# Single-residue edits to an antibody Fv designed against UPF0102 protein A2365_01075

The target was UPF0102 protein A2365_01075 from the Parcubacteria group, possibly represented here by a single domain.

Target sequence: MDGKKKKNNKKLGKIGEEMAEDFLKKKGYDVVDRNFRTKWGEIDLVCRKKDVIIFVEVKTRIGEKFGLPEDAFNKDKMFRLRRNADAYMAFNAKQFSSYKIEGVCIVMDERELDRARRIDHYEDLN

Starting antibody, heavy-chain and light-chain variable domains: VH: EVQLVESGGGLVQPGGSLRLSCAASGFTIDDYMMHWVRQAPGKGLEWVAYIIEDLGAISYADSVKGRFTISADTSKNTAYLQMNSLRAEDTAVYYCARGKEPYDPYAAYWGQGTLVTVSS VL: DIQMTQSPSSLSASVGDRVTITCRASQSINSALAWYQQKPGKAPKLLIYSADKLQSGVPSRFSGSRSGTDFTLTISSLQPEDFATYYCQQTFNSRFTFGQGTKVEIK

Backbone model:
Amino acid sequence: MDGKKKKNNKKLGKIGEEMAEDFLKKKGYDVVDRNFRTKWGEIDLVCRKKDVIIFVEVKTRIGEKFGLPEDAFNKDKMFRLRRNADAYMAFNAKQFSSYKIEGVCIVMDERELDRARRIDHYEDLN
Amino acid sequence: EVQLVESGGGLVQPGGSLRLSCAASGFTIDDYMMHWVRQAPGKGLEWVAYIIEDLGAISYADSVKGRFTISADTSKNTAYLQMNSLRAEDTAVYYCARGKEPYDPYAAYWGQGTLVTVSS
Amino acid sequence: DIQMTQSPSSLSASVGDRVTITCRASQSINSALAWYQQKPGKAPKLLIYSADKLQSGVPSRFSGSRSGTDFTLTISSLQPEDFATYYCQQTFNSRFTFGQGTKVEIK
């Protein structure tokens, strides 16, 4: 199996998460946490905006080959995200009555893999 | 009645390994946040890691990530800290602590600590 | 990461004095802050949780408060047993950062 492809995908994913973080900061989000892990998986970014906690799933892809945004966040992934969000709120839930789940899709330039061609933000995935 | 007893500390050379244990009594560790916190001689407190076993929730300080592994064995009611690739700056008293309530991060219960010395 | 900056690093005070220790977070952490007391050779002791809530068994002369990202531990009338080092800790995210500590010494 091509270990170079797996390494490049992980490096690309990290670059995408950094881009998503910068993008969200410019939109007034405070990045509170990264890569919160439980037995249901990982939340890529935990943010806040004013009094709302926002859990963000980051997806990185190369080029424009993919379909509708909804196809990027299937029901099984959303179920696991909600379980992880519930777990995170158990640590700090006293200050917040609810949370939001959002998505950020980073579409990378095929020739400049450290540059995004487009960033799509999905602000209501609950 | 809640008690935490650390063990496994000692003298080790740089690059070596140690496993610390935190034996818990008076409660079951499953849904409590169990912490490791260390304190280098003459220095302040540094949070190292936590585990909440029933959620599989684990977190590490950047200073130890990739070298230390926190785990728990609920059948023995014991938390562990496996420390690999030890460095001189890992020399410290290591405390085990438990959260105030289930899933609560505030460390209301502490052991007496176990000393780890990393020296040539 | 969320950094916690304590001030002062040390202070000298007499029994009966009002003592104030400040901790500043590098970003908003709401009220997710604890205060600990530590005496030499002993494990830390939780004093305050959730910024202003007194832990069971802690004397009422200890209190905590918050103003934005600034947090304050106050000892209203210092007692001989209060000479210790005090630490704040944030618990807002999953990496629970301590402040560097404030040593309260007898004058």
């Amino acid at each position: 199996m091509d270990g170079k492809k797996k390494k490049n995908n992980k490096k690309l994913g990290k670059i995408g998460e950094e881009m998503a973080e910068d993008f969200l900061k410019k939109k007034g989000y405070d990045v509170v946490d990264r890569n919160f892990r439980t037995k249901w998986g990982e939340i890529d970014l935990v943010c806040r905006k004013k009094d709302v906690i926002i859990f963000v799933e980051v997806k990185t892809r190369i080029g424009e080959k993919f379909g509708l945004p909804e196809d990027a966040f299937n029901k099984d992934k959303m179920f696991r995200l909600r379980r992880n969000a519930d777990a995170y709120m158990a640590f700090n839930a006293k200050q917040f009555s609810s949370y939001k789940i959002e998505g950020v899709c980073i579409v990378m330039d095929e020739r400049e893999l450290d540059r995004a061609r487009r960033i799509d933000h999905y602000e209501d995935l609950n | 009645e809640v008690q935490l007893v650390e063990s496994g500390g000692g003298l080790v050379q740089p690059g070596g390994s140690l496993r610390l244990s935190c034996a818990a009594s008076g409660f079951t560790i499953d849904d409590y946040m169990m912490h490791w916190v260390r304190q280098a001689p003459g220095k302040g407190l540094e949070w190292v890691a936590y585990i909440i076993e029933d959620l599989g929730a684990i977190s590490y300080a950047d200073s130890v990530k990739g070298r230390f592994t926190i785990s728990a064995d609920t059948s023995k009611n014991t938390a562990y800290l496996q420390m690999n690739s030890l460095r001189a700056e890992d020399t410290a008293v290591y405390y085990c602590a438990r959260g105030k309530e289930p899933y609560d991060p505030y460390a209301a219960y502490w052991g007496q600590g176990t000393l780890v010395t990393v020296s040539s | 990461d969320i950094q916690m900056t304590q001030s002062p690093s040390s202070l000298s005070a007499s029994v009966g004095d009002r003592v104030t220790i400040t901790c500043r977070a590098s970003q908003s952490i709401n009220s997710a802050l604890a205060w600990y007391q530590q005496k030499p050779g002993k494990a830390p002791k939780l004093l305050i949780y959730s910024a202003d809530k007194l832990q069971s068994g802690v004397p009422s002369r200890f209190s905590g408060s918050r103003s934005g990202t600034d947090f304050t531990l106050t000892i209203s009338s210092l007692q001989p047993e209060d000479f210790a080092t005090y630490y704040c800790q944030q618990t807002f995210n999953s990496r629970f950062t301590f402040g560097q500590g404030t040593k309260v010494e007898i004058k």

The site comprised strand residues (Asp30 to Arg34, Phe36, Arg48, Ile53), helical residues (Ala87, Tyr88, Ala90 to Asn92) and loop residues (Arg37 to Lys39, Asp51, Ala93 to Phe96).

All structures and effects were obtained by computation, and none by experiment. Each design added one edit to the best design so far, called the reference. Numbering is sequential along each chain and follows no antibody scheme. Antibody residues are marked heavy-chain or light-chain, and unmarked numbered residues are the target's.

## 1. Light-chain position 29, lysine

Predicted binding with lysine in place of light-chain Ile29 was much weaker. The CDR-L1 isoleucine had only grazed Arg48, whereas lysine formed a salt bridge with Asp30. However, light-chain Ser28 and light-chain Asn30 lost their hydrogen bonds to Arg48. Isoleucine here commonly anchors the loop, so a charged replacement may have displaced its neighbours.

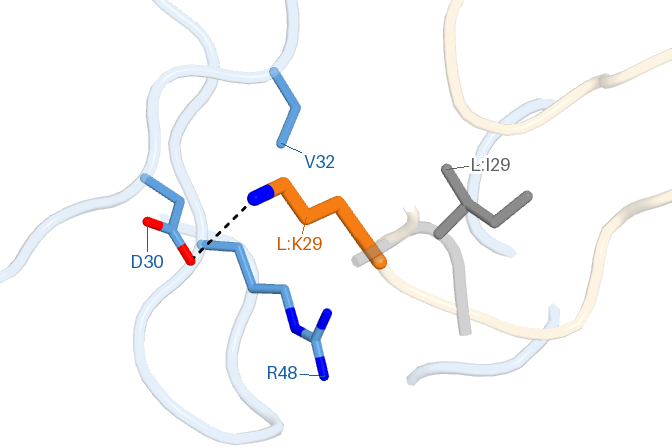
Lysine (orange) in place of light-chain Ile29 (gray), with target Asp30, Val32 and Arg48 (blue). Each close-up shows one of several predicted models, with close polar atoms joined by dashes; the description keeps to bonds found in a majority of the models.

## 2. Light-chain position 93, glycine

Carrying glycine in place of light-chain Asn93, the antibody formed a far weaker modelled interaction than the reference. In CDR-L3, asparagine had hydrogen-bonded to the Val32 backbone and packed against Val32 and Asp33. Glycine made only marginal contacts, suggesting that this strand needed a side chain against it.

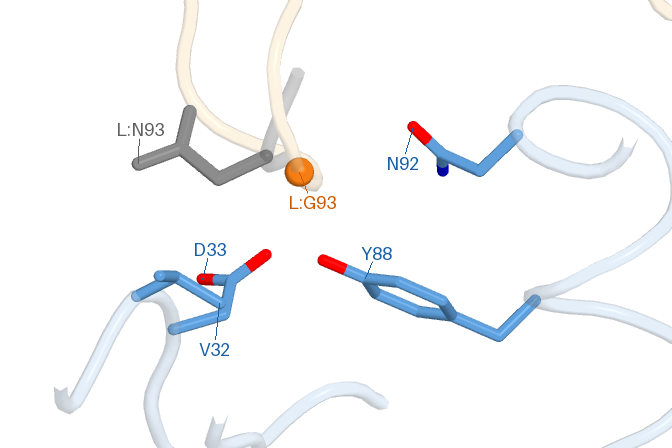
Glycine in place of light-chain Asn93, with Val32, Asp33, Tyr88 and Asn92.

## 3. Light-chain position 94, asparagine

With asparagine in place of light-chain Ser94, affinity was expected to decrease. This CDR-L3 serine had hydrogen-bonded to Asp33 through both backbone and side chain. Asparagine kept the backbone bond, but its side chain merely rested on Asp33, and light-chain Asn93 stopped packing against Val32. The short hydroxyl probably suited the carboxylate better than the longer amide.

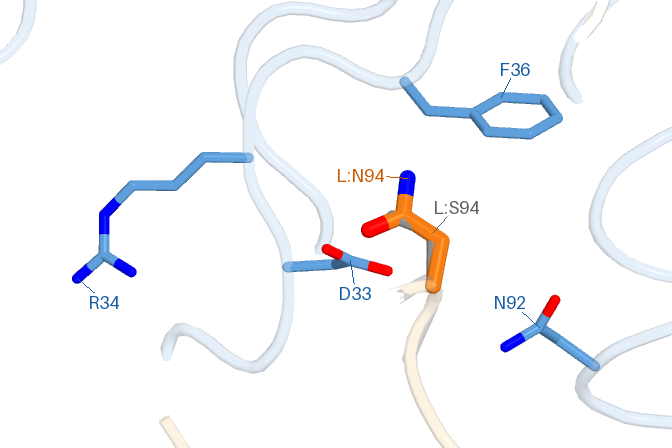
Asparagine in place of light-chain Ser94, with Asp33, Arg34, Phe36 and Asn92.

## 4. Heavy-chain position 55, phenylalanine

For phenylalanine in place of heavy-chain Leu55, the model expected binding to rise. Both CDR-H2 residues bonded backbone to backbone with Lys39 and packed against Trp40, but the ring exchanged leucine's Phe91 contact for Ala87 and Ala90. Its broad face plausibly covered more of the nonpolar helix surface. Elsewhere, light-chain Phe96 met the target's Phe91 as heavy-chain Ile52 left it, and light-chain Asn30 bonded to the Gln95 backbone. This design became the reference.

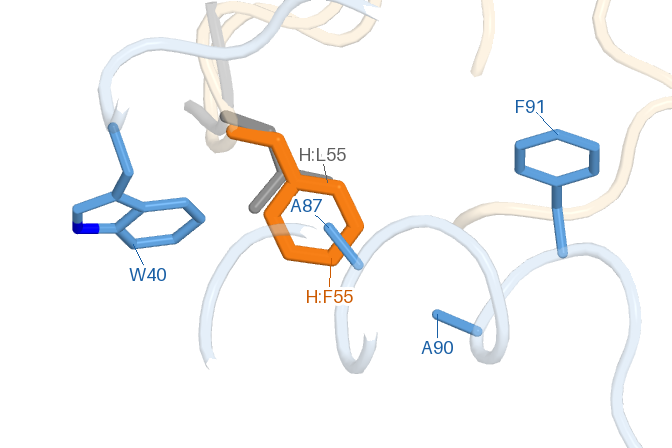
Phenylalanine in place of heavy-chain Leu55, with Trp40, Ala87, Ala90 and Phe91.

## 5. Light-chain position 93, serine

In the modelled complex, serine in place of light-chain Asn93 was an affinity-enhancing change. Serine gave up the hydrogen bond to Val32 but still packed against Val32 and Asp33, and its backbone bonded to Asn92. Heavy-chain Ile52, Phe55 and Tyr103 all gained contact with Phe91, although light-chain Asn30 lost its bonds to Arg48 and Gln95. A small side chain may have allowed closer seating while preserving the packing that glycine lacked. The edit was carried forward.

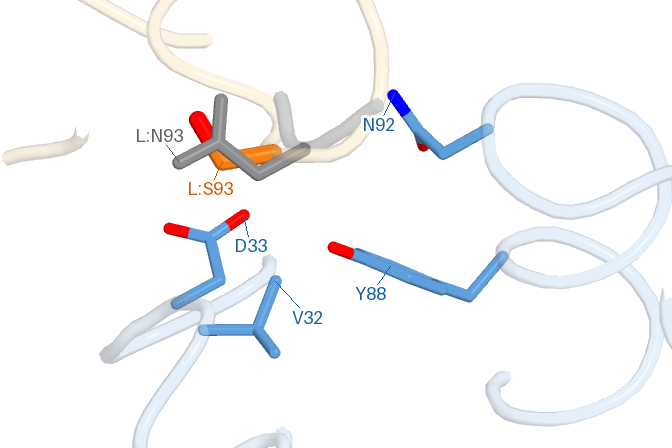
Serine in place of light-chain Asn93, with Val32, Asp33, Tyr88 and Asn92.

## 6. Light-chain position 31, proline

Computed binding with proline in place of light-chain Ser31 was about the same. Either residue lay against Gln95, so this CDR-L1 contact apparently needed no hydroxyl. Light-chain Ser28 gained a backbone bond to Arg48, while light-chain Asn30 lost contact with the target's Phe96. The reference was kept.

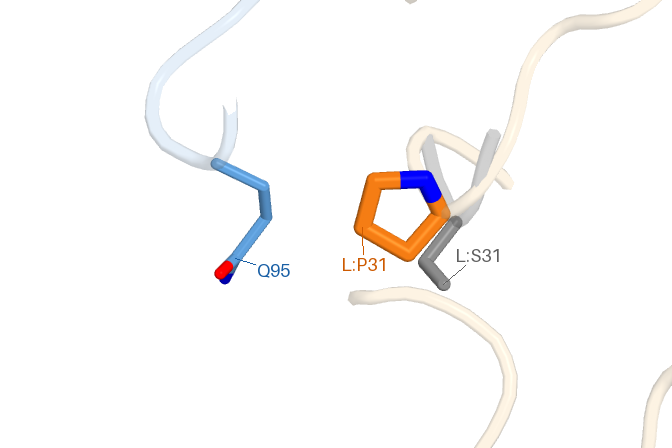
Proline in place of light-chain Ser31, with Gln95.

## 7. Heavy-chain position 105, glutamate

Carrying glutamate in place of heavy-chain Pro105, the antibody was predicted to bind far more weakly than the reference. The CDR-H3 proline had sat at the fringe of Phe91 and Lys94. Glutamate formed a salt bridge with Lys94, but heavy-chain Asp104 lost its own. Backbone bonds from light-chain Thr91 to Asn92 and light-chain Phe92 to Tyr88 also disappeared, and new heavy-chain contacts with Arg34, Arg37 and Phe91 did not compensate. Removing proline's rigidity may have shifted the whole interface.

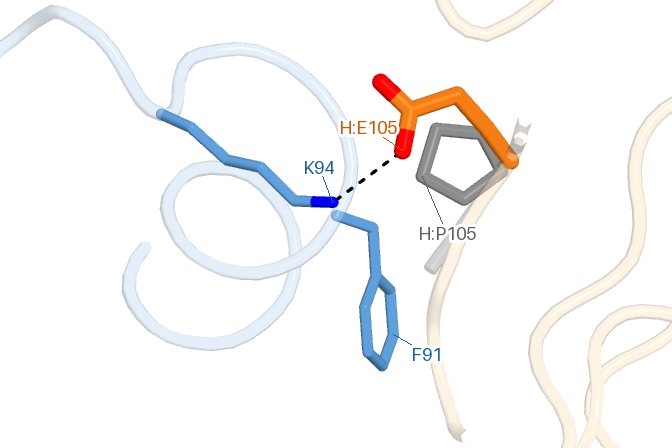
Glutamate in place of heavy-chain Pro105, with Phe91 and Lys94.

## 8. Heavy-chain position 55, isoleucine

With isoleucine in place of heavy-chain Phe55, predicted affinity decreased. Isoleucine retained the Lys39 bond and Trp40 contact but reached neither Ala87 nor Phe91. Despite new hydrogen bonds elsewhere, heavy-chain Tyr103 left Phe91 and heavy-chain Asp104 lost its salt bridge. As with leucine, a smaller aliphatic side chain appeared to cover the helix less well than the ring.

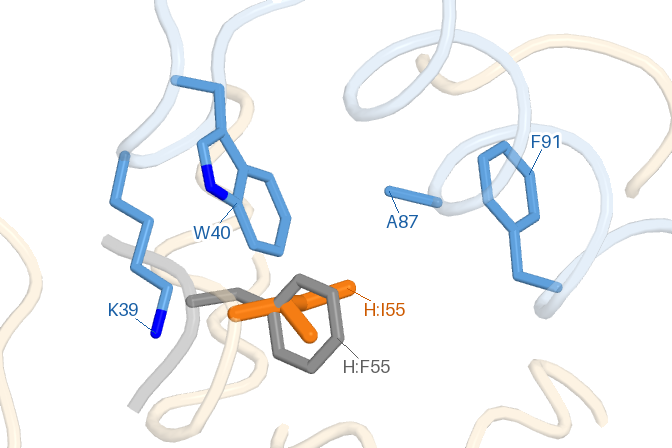
Isoleucine in place of heavy-chain Phe55, with Lys39, Trp40, Ala87 and Phe91.

## 9. Light-chain position 92, leucine

For leucine in place of light-chain Phe92, the model expected binding to rise. The CDR-L3 phenylalanine had packed against the target's Val32, Arg48, Ile53 and Phe96. Leucine traded Arg48 and Ile53 for Ala93, kept the backbone bond to Tyr88 and added one to Asn92, which light-chain Ser93 lost. Light-chain Ser28 now engaged Arg48, and heavy-chain Tyr106 bonded to Gln95. The smaller side chain probably fitted this hydrophobic patch with less crowding, and the design became the reference.

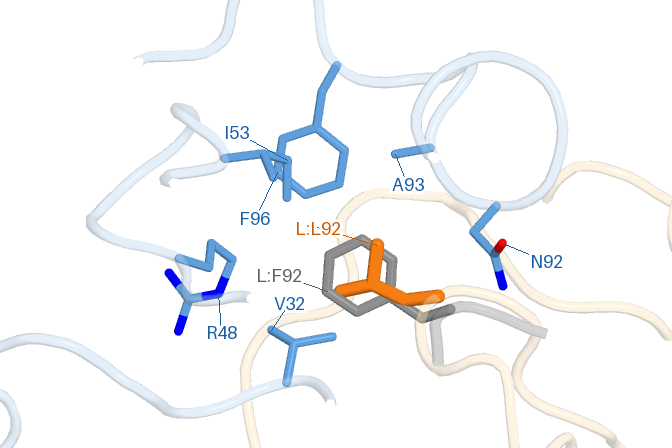
Leucine in place of light-chain Phe92, with Val32, Arg48, Ile53, Asn92, Ala93 and Phe96.

## 10. Light-chain position 92, tryptophan

Tryptophan in place of light-chain Leu92 was computed to be a strongly affinity-reducing change. It kept leucine's contacts and also reached Ile53. However, heavy-chain Tyr106 lost its bond to Gln95, and light-chain Ser28 exchanged its packing and backbone bond at Arg48 for a side-chain bond. Together with phenylalanine, this suggested that extra bulk here came at the expense of surrounding contacts.

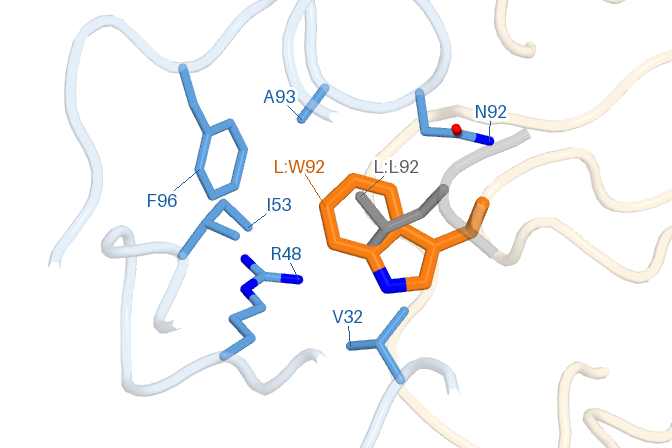
Tryptophan in place of light-chain Leu92, with Val32, Arg48, Ile53, Asn92, Ala93 and Phe96.

## 11. Light-chain position 32, glycine

Predicted binding with glycine in place of light-chain Ala32 was essentially unchanged. This CDR-L1 alanine had only skirted Asn92 and Gln95, and glycine still brushed Gln95. That glutamine lost its bonds to heavy-chain Tyr106 and light-chain Ser50 but gained one from the light-chain Ile29 backbone, suggesting that its partners were interchangeable. The edit was not retained.

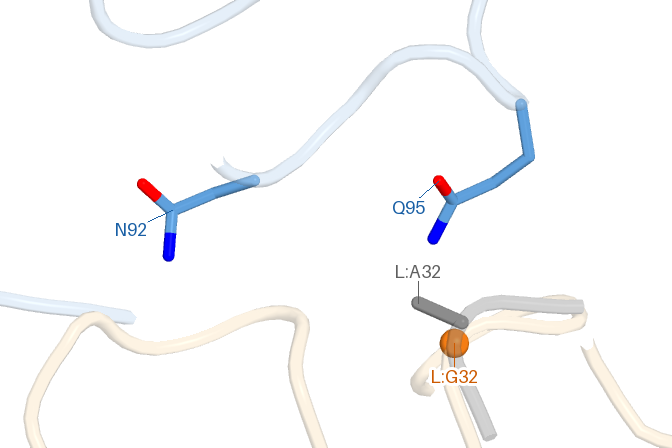
Glycine in place of light-chain Ala32, with Asn92 and Gln95.

## 12. Light-chain position 30, serine

Carrying serine in place of light-chain Asn30, the antibody formed a modelled interaction that roughly matched the reference. The CDR-L1 asparagine had packed against the target's Gln95 and Phe96, and serine kept only the latter. Light-chain Ser50 also lost its bond to Gln95, and light-chain Ser28 its packing against Arg48. These contacts apparently contributed little, and the reference stood.

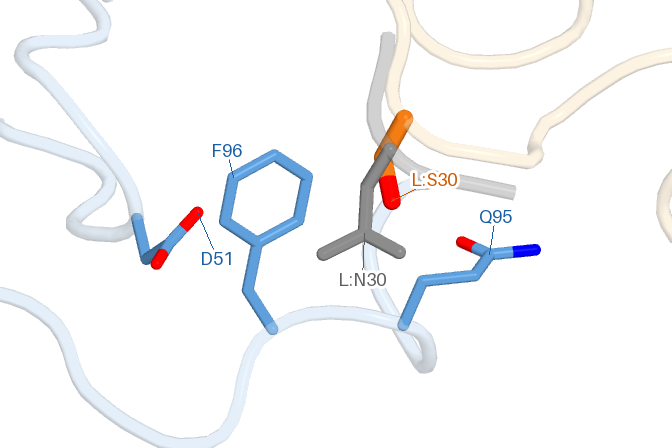
Serine in place of light-chain Asn30, with Asp51, Gln95 and Phe96.

## 13. Heavy-chain position 103, proline

With proline in place of heavy-chain Tyr103, affinity was expected to stay about level. Proline preserved this CDR-H3 position's contact with Phe91 and added Ala90, so an aromatic ring seemed unnecessary. Tyrosine was kept.

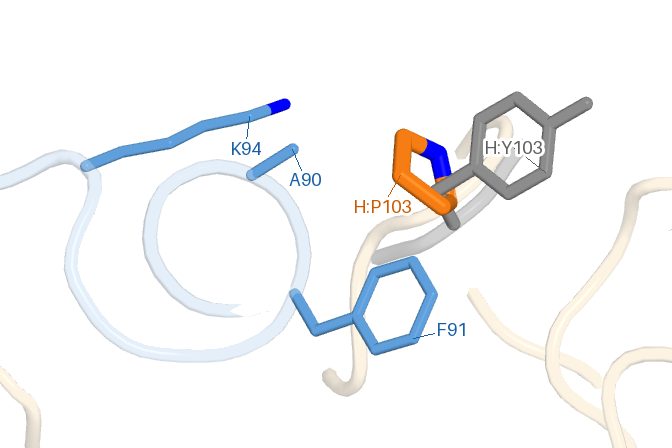
Proline in place of heavy-chain Tyr103, with Ala90, Phe91 and Lys94.

## 14. Heavy-chain position 103, lysine

For lysine in place of heavy-chain Tyr103, the model expected binding to hold. Lysine likewise packed against Phe91, presumably through its methylene groups, while heavy-chain Phe55 lost contact with Ala87. Some nonpolar surface appeared sufficient at this position, and the reference was unchanged.

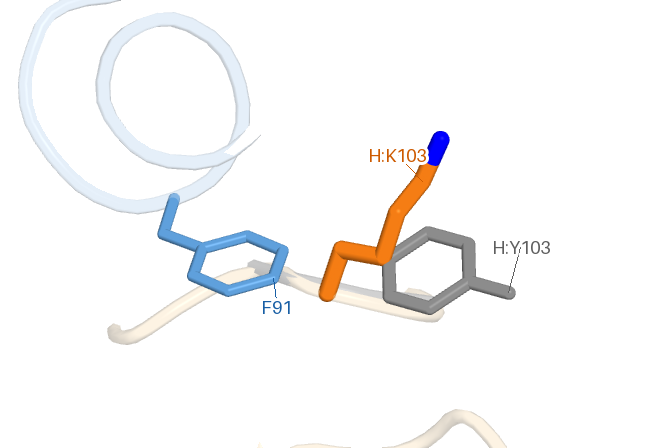
Lysine in place of heavy-chain Tyr103, with Phe91.

## 15. Heavy-chain position 56, tyrosine

In the modelled complex, tyrosine in place of heavy-chain Gly56 was a roughly affinity-neutral change. The CDR-H2 glycine had made only glancing contact with Arg37, Thr38 and Lys39. Tyrosine packed against Lys39, and light-chain Ser94 gained a bond to Asn92. The contacts did not explain the lack of benefit, and the edit was not adopted.

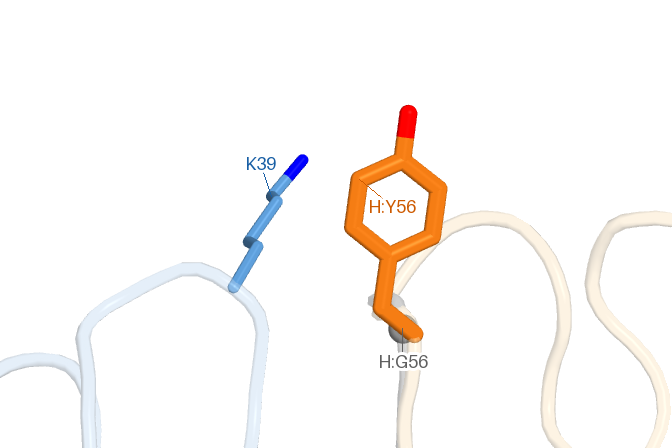
Tyrosine in place of heavy-chain Gly56, with Lys39.

## Final design and target preferences

Design 9 was the best overall, combining heavy-chain Phe55, light-chain Ser93 and light-chain Leu92. It was predicted to bind far more strongly than the starting antibody, with a confidently modelled interface.

Final sequence: VH: EVQLVESGGGLVQPGGSLRLSCAASGFTIDDYMMHWVRQAPGKGLEWVAYIIEDFGAISYADSVKGRFTISADTSKNTAYLQMNSLRAEDTAVYYCARGKEPYDPYAAYWGQGTLVTVSS VL: DIQMTQSPSSLSASVGDRVTITCRASQSINSALAWYQQKPGKAPKLLIYSADKLQSGVPSRFSGSRSGTDFTLTISSLQPEDFATYYCQQTLSSRFTFGQGTKVEIK

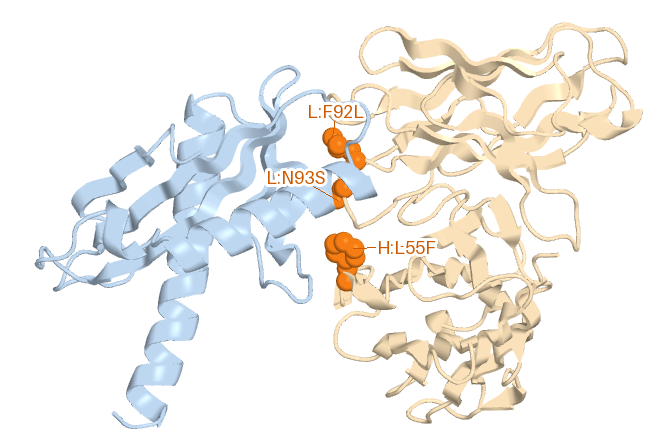
The final complex, with the target pale blue, the antibody pale orange and side chains that differ from the start as orange spheres.

On the heavy-chain side, the predictions favored nonpolar coverage of Phe91, supplied by heavy-chain Met33, Ile52, Phe55 and Tyr103. Heavy-chain position 55, which also reached Ala87 and bonded to the Lys39 backbone, did best with an aromatic ring. Heavy-chain position 103 tolerated quite different side chains. Heavy-chain Pro105 was best retained, beside the salt bridge from heavy-chain Asp104 to Lys94.

On the light-chain side, they favored compact CDR-L3 residues. Light-chain position 92 suited leucine against the target's Val32, Ala93 and Phe96. Light-chain position 93 suited serine, which in the final model also bonded to the Val32 backbone, and light-chain position 94 suited a serine bonded to Asp33. Light-chain positions 30 to 32 and heavy-chain position 56 accepted the edits tried without clear gain.

The predictions disfavored aromatic bulk at light-chain position 92, glycine at light-chain position 93 and asparagine at light-chain position 94. They also argued against replacing light-chain Ile29 or heavy-chain Pro105 with the charged residues tried, since each new salt bridge came with the loss of established contacts.